# Side-chain changes in a minibinder against a bacterial carrier domain-containing protein

The starting design is a 71-residue helical minibinder that rests its second and third helices against a bacterial carrier domain-containing protein.

Target sequence: MDTDLNNISVKIKRELSDFLGIDMEDVDDETSLKEDLHMDPASITDYIEILSKAGFDTDRLDLTEIETFGDLLEALSSHT

Starting design: SLRKEFEELIDEIIKLAEKDPEKFKDHAANAKWIYDSVIEGGYEDDEDFLKRLNRFLKIQIEKVKEKLKNQ

Co-folded model of the target and the binder:
């Protein structure tokens, strides 16, 4: 039972969908932040600070390695 | 100017990160990513864009300074 990973994934996805005004069902692990969701660098950094205020450890994120929601989720899950 | 402030904030976080490169490698990489993204996207004169990024950079600089102080 990976309930904690599911809860973390749902929370992070909910924050993203609320930030962008989209449905959570439109986001999966393969969804590109830049190409599919059309996030520019300012939107990405705004979202990162939203996650930081929600209690996620964003200080160890390497933005050069994050293309998809799955990349972001994996990076945040290793530090929660 | 916002553009000058942006460039100064980028330089400052990279300089601070050099004080402990292993600990702050992600902060330095993110600053470079932000700078490159602004140049490649042509945002260097976009006031709203630069205000948002400068705000983020200031927060990151304070985080790095705090971590250096606690060493």
């Amino acid at each position: 039972m990976d309930t904690d990973l599911n809860n973390i994934s749902v929370k992070i996805k909910r924050e993203l969908s609320d930030f962008l005004g989209i449905d959570m069902e439109d986001v999966d692990d393969e969804t590109s932040l830049k190409e599919d969701l059309h996030m520019d660098p300012a939107s990405i950094t705004d979202y990162i600070e939203i996650l930081s205020k929600a209690g996620f450890d964003t200080d160890r994120l390497d933005l050069t390695e994050i293309e998809t929601f799955g990349d972001l989720l994996e990076a945040l899950s290793s530090h929660t | 100017s916002l553009r000058k402030e942006f460039e100064e904030l980028i330089d400052e976080i990279i300089k601070l990160a050099e004080k402990d490169p292993e600990k702050f490698k992600d902060h330095a990489a993110n600053a470079k990513w932000i700078y490159d993204s602004v140049i490649e996207g042509g945002y260097e004169d976009d006031e709203d864009f630069l205000k948002r990024l400068n705000r983020f950079l200031k927060i990151q600089i304070e985080k790095v300074k705090e971590k250096l102080k606690n060493q």

On binder helix 2, N30 hydrogen-bonds to the backbone of target L61 and L63, while W33 lies against target P41, I44, L63 and T64. On helix 3, F49, L53 and F56 follow the target surface from D40 to E49, and the binder's R52, K63 and K67 form salt bridges with acidic target residues.

All structures and outcomes here come from computational prediction, and none is an experimental measurement. Each mutant is built on and compared with the incumbent, the best design so far. Residues belong to the binder unless assigned to the target.

## 1. D11E

D11E leaves predicted binding unchanged. The position is on helix 1, and neither aspartate nor the longer glutamate makes a lasting contact with the target. The starting design remains the incumbent.

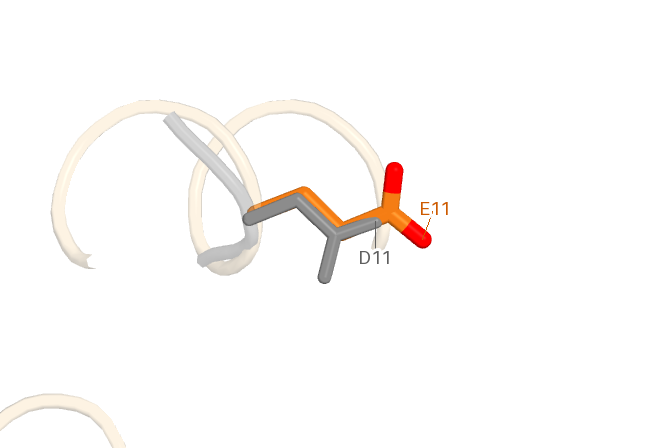
D11E, with the old side chain in gray and the new in orange; target residues, blue in close-ups, are too distant to appear here. Each close-up shows one of several predicted models, with close polar atoms joined by dashes; only those that persist from model to model count as bonds in the text.

## 2. K67L

With K67L, predicted affinity stays about level, and the change is not kept. Leucine gives up the salt bridge from helix 3 to target D59. Meanwhile, H27 gains a hydrogen bond to that aspartate and R55 pairs with target D46, which may compensate.

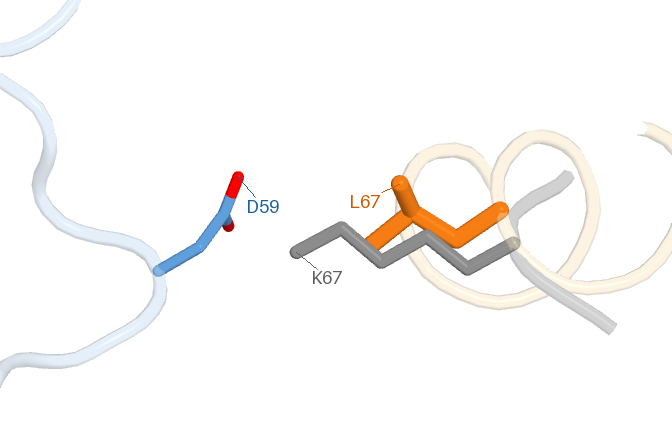
K67L beside target D59.

## 3. N30D/L53V/F56R

N30D/L53V/F56R is predicted to destabilize the complex severely and is discarded. The mutant cannot be placed reliably, so any explanation rests on the old contacts. Aspartate lacks the amide donor that N30 offers the target backbone, valine shortens the reach toward target A42 and T45, and arginine replaces a ring lying against target T45, I48 and E49. Any of these could contribute.

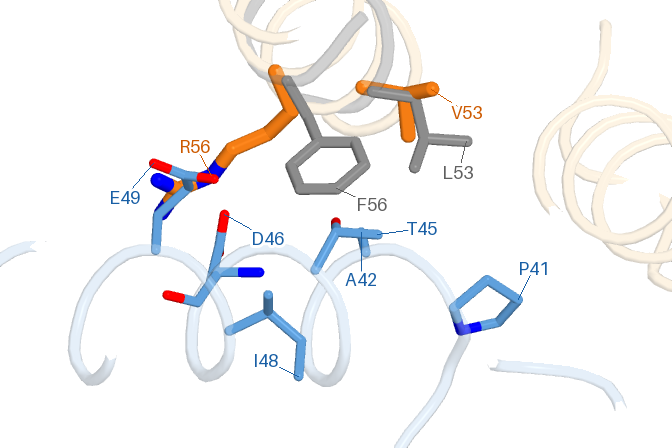
F56R and L53V laid onto the incumbent's pose, with target P41, A42, T45, D46, I48 and E49.

## 4. A29N/S37T/I59H

Predicted affinity falls with A29N/S37T/I59H, so the incumbent stands. On helix 2, residue 29 still only grazes target D62 and T64, and residue 37 still meets target P41. On helix 3, H59 adds a hydrogen bond to target E49, while K63 loses its salt bridge to the same glutamate. That may be a poor exchange, although the changes are not tested separately.

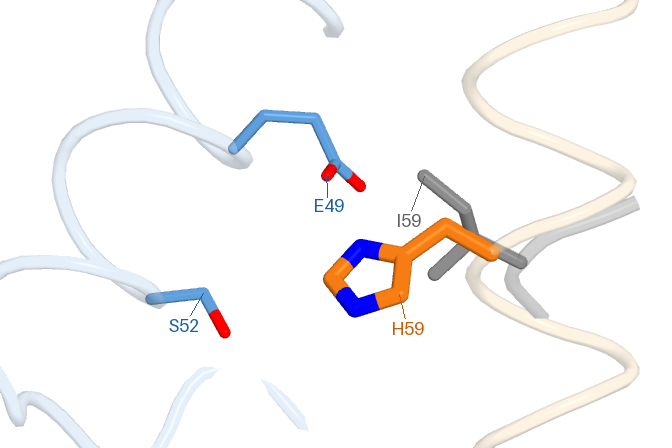
I59H with target E49 and S52.

## 5. I59S

I59S has no appreciable effect on predicted binding and is set aside. Serine replaces isoleucine's nonpolar contact with target E49 by a hydrogen bond, and D26 loses contact with target R60. The position appears to tolerate a small polar residue, here with the K63 salt bridges intact.

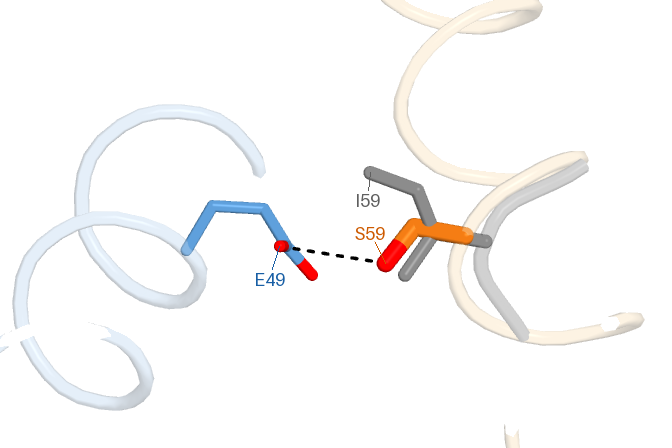
I59S next to target E49.

## 6. I34L

Predicted affinity holds steady with I34L. Either aliphatic isomer reaches target T45 from helix 2, and the accompanying loss of contact between F56 and target I48 carries no evident cost. Isoleucine is retained.

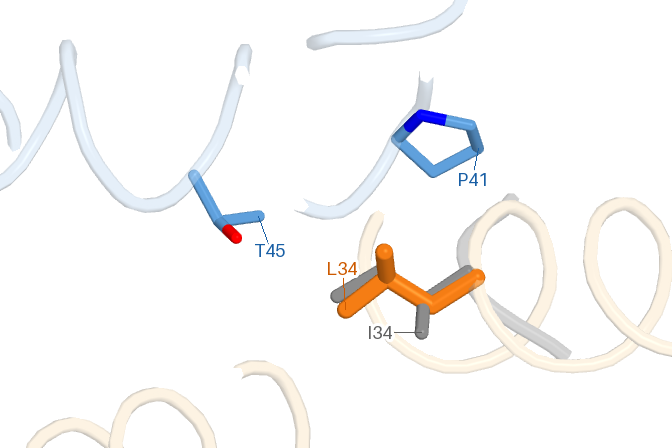
I34L with target P41 and T45.

## 7. D26P/H27A/K69A

D26P/H27A/K69A is predicted to stabilize the complex and becomes the incumbent. On helix 2, D26 touches target R60 and L61 but sits near the like-charged target D62. Proline keeps the contact with target R60 and removes the charge. A27 gives up histidine's contact with target D59, and residue 69, on helix 3, has no stable partner in either form. Relief of repulsion is a plausible cause, but no mutant isolates it.

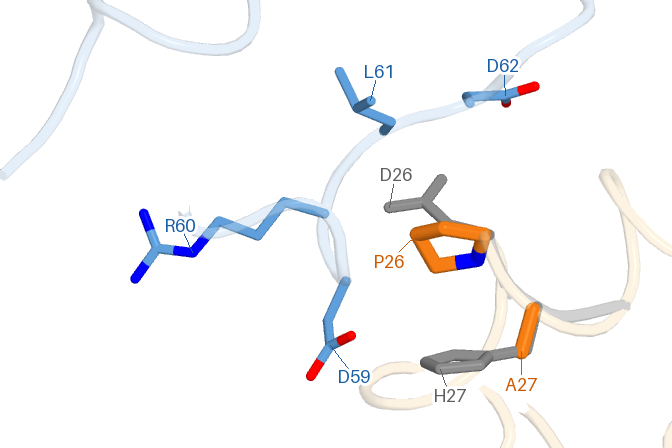
D26P and H27A facing target D59, R60, L61 and D62.

## 8. F49Y/F56R/I59L

Relative to the new incumbent, F49Y/F56R/I59L sharply reduces predicted binding and is dropped. No dependable arrangement of the complex emerges. On helix 3, tyrosine adds a hydroxyl to the ring that covers target D40, P41 and A42, and leucine reshapes the side chain beside target E49. F56R is the least conservative change and is shared with mutant 3, making it the leading suspect without proving it responsible.

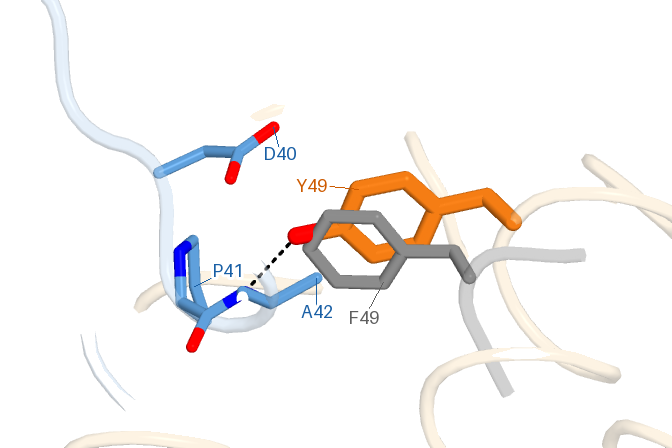
F49Y with target D40, P41 and A42.

## 9. F49Q/F56L/K63L

F49Q/F56L/K63L lowers predicted affinity and is not carried forward. Q49 hydrogen-bonds to target D40 and the backbone of target A42 but leaves target P41. L56 reaches only target T45. L63 forfeits lysine's salt bridges to target E49 and D59, along with its hydrogen bond to target S52.

Elsewhere, the loop residue Y43 meets target D40 and P41, and W33 reaches target K34, while I34 and I59 disengage. The new contacts apparently fail to offset the lost nonpolar coverage and charge pairing.

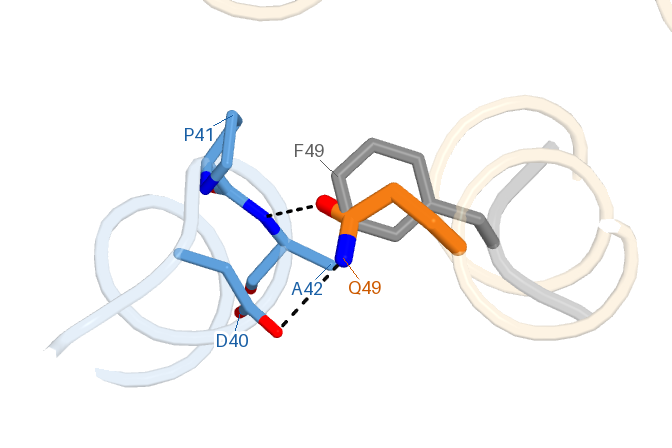
F49Q beside target D40, P41 and A42.

## 10. I34R

Predicted affinity falls steeply with I34R, and the incumbent is kept. The binder's position becomes uncertain, so arginine's contacts are unknown. Since isoleucine and leucine both fit against target T45, the site probably suits a moderate aliphatic group and cannot accommodate a long, charged one.

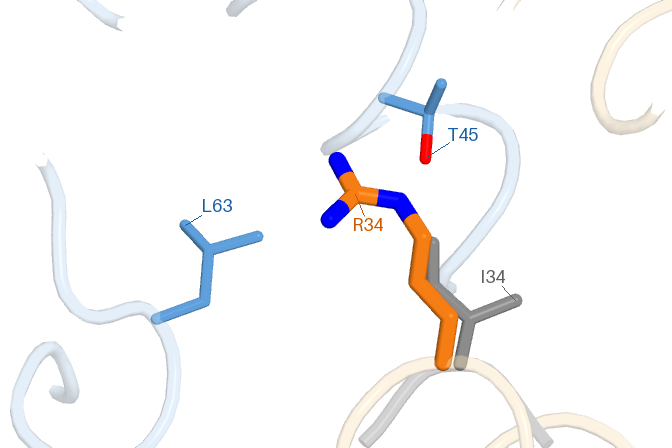
I34R with target T45 and L63.

## 11. I13L

Predicted binding is essentially the same with I13L, which is not adopted. As in mutant 1, this conservative change lies on helix 1, and neither side chain engages the target consistently.

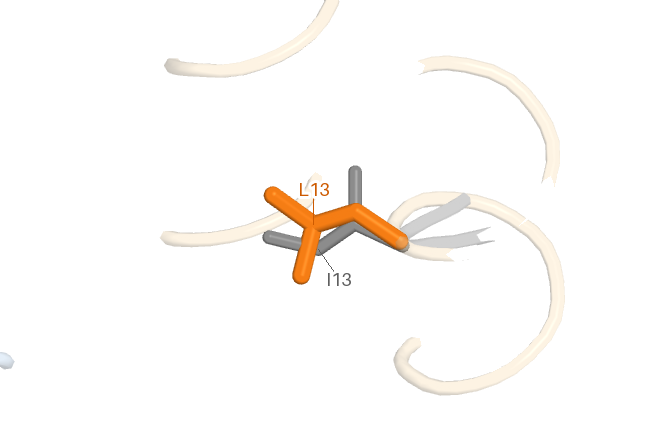
I13L, with no target residue near enough to be drawn.

## 12. R52K/F56N/K63R

R52K/F56N/K63R is predicted to destabilize the complex greatly and is rejected. K52 still touches target A42 but lacks arginine's salt bridge to target D46. N56 hydrogen-bonds to target T45 and D46 while losing the ring's contacts with target I48 and E49. R63 holds target E49 and S52 but not target D59, and Q60 loses its hydrogen bond to target E49. Conserving charge thus does not conserve every salt bridge, though the cost cannot be separated from that of removing the ring.

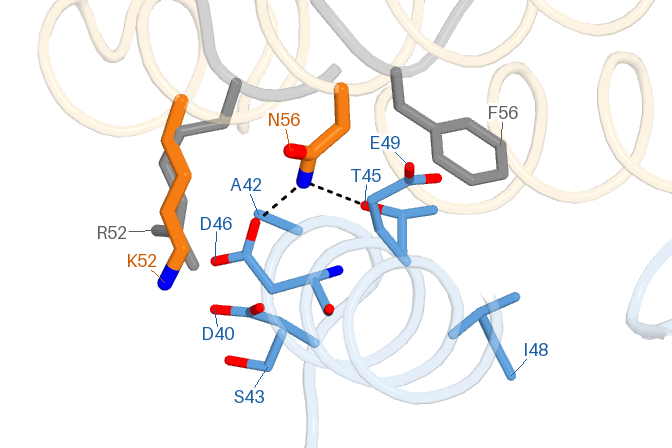
F56N and R52K with target D40, A42, S43, T45, D46, I48 and E49.

## 13. I34W/S37P/R52A

I34W/S37P/R52A brings a large drop in predicted affinity, leaving the incumbent in place. The modelled complex is too uncertain to show new contacts. Tryptophan may crowd target T45, proline may distort helix 2 near target P41, and alanine cannot pair with target D46. Their individual shares are unresolved.

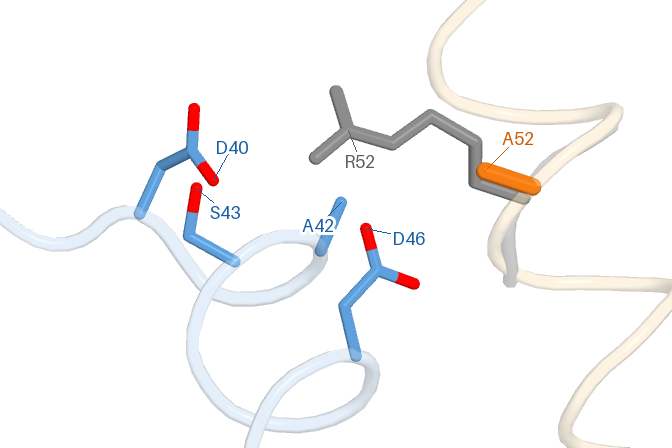
R52A laid onto the incumbent's pose, with target D40, A42, S43 and D46.

## 14. W33Y/F49Y/I59L

Predicted binding is reduced by W33Y/F49Y/I59L, and none of the changes is kept. Y33 retains target L63 and T64 but no longer spans to target P41 and I44. Y49 and L59 keep their predecessors' partners, while K63 loses its salt bridge to target E49. Both the smaller ring at 33 and the missing bridge are plausible causes.

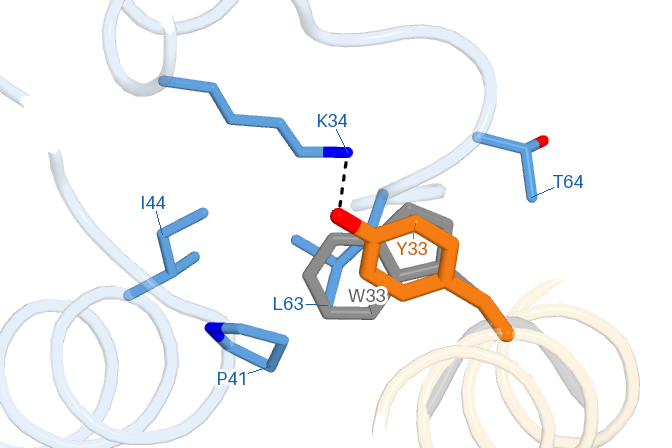
W33Y with target K34, P41, I44, L63 and T64.

## 15. N30I

N30I alone strongly reduces predicted binding, so asparagine stays. The mutant has no trustworthy placement on the target. Isoleucine's side chain cannot reproduce the hydrogen bonds to the backbone of target L61 and L63, which suggests that they help hold helix 2 in register. Mutant 3, which also removes this amide, is consistent with that reading.

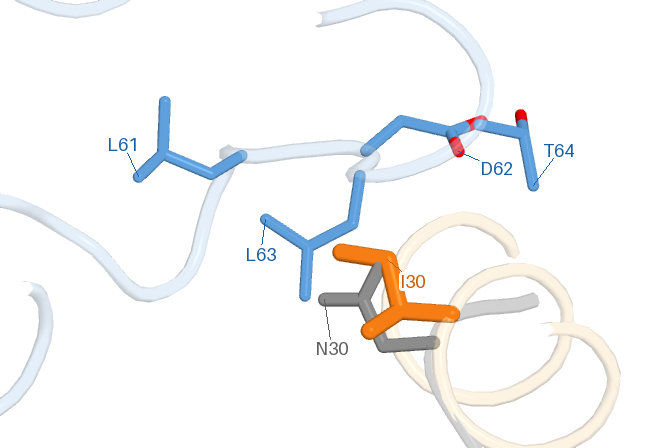
N30I laid onto the incumbent's pose, with target L61, D62, L63 and T64.

## 16. F49L

Predicted affinity rises substantially with F49L, which joins the incumbent. Leucine keeps phenylalanine's contacts with target D40, P41 and A42. Around it, Y43 settles against target D40 and P41, and L53 extends to target P41, although K63 loses its hydrogen bond to target S52. The smaller side chain may let its neighbors close in while keeping the patch nonpolar. Y43 also engages in mutant 9, so its recruitment alone does not ensure a gain.

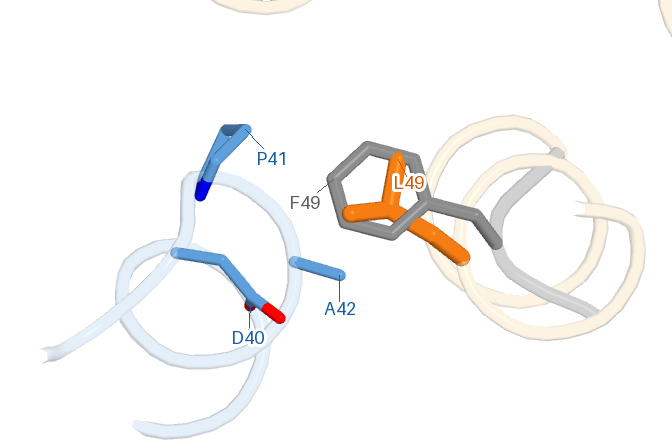
F49L against target D40, P41 and A42.

## The final design and what the target favors

The best design carries D26P/H27A/F49L/K69A. Its interface is modelled with confidence, and its predicted binding is greatly improved over the start.

Final design: SLRKEFEELIDEIIKLAEKDPEKFKPAAANAKWIYDSVIEGGYEDDEDLLKRLNRFLKIQIEKVKEKLANQ

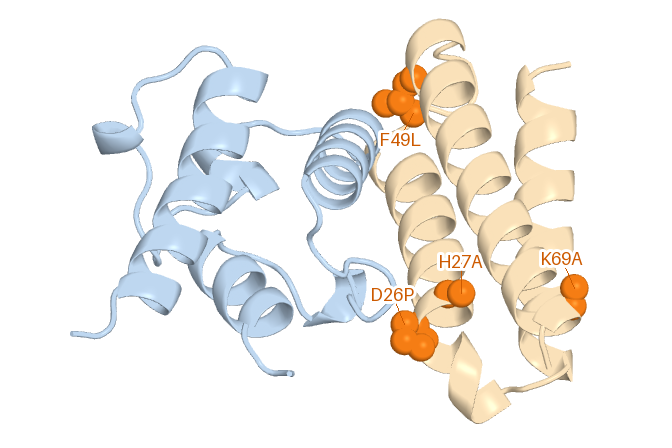
The final complex, with the target in pale blue, the binder in pale orange and side chains that differ from the start as orange spheres.

The predictions favor a largely nonpolar face over target P41, A42 and T45, flanked by polar anchors. Single changes give the firmest guidance: asparagine at binder position 30 for the backbone of target L61 and L63, isoleucine or leucine at 34, and leucine over phenylalanine at 49.

Combined changes suggest, less certainly, keeping the broad W33 ring, the aliphatic L53 and the aromatic F56. They also favor R52 opposite target D46, K63 between target E49 and D59, and an uncharged residue at 26 near target D62. Positions 11, 13, 59 and 67 tolerate the single changes tried.

The predictions disfavor arginine at 34, isoleucine at 30 and every tested combination that removes the ring at 56. In these models, new hydrogen bonds do not make up for the loss of established nonpolar contacts together with the salt bridges of R52 or K63.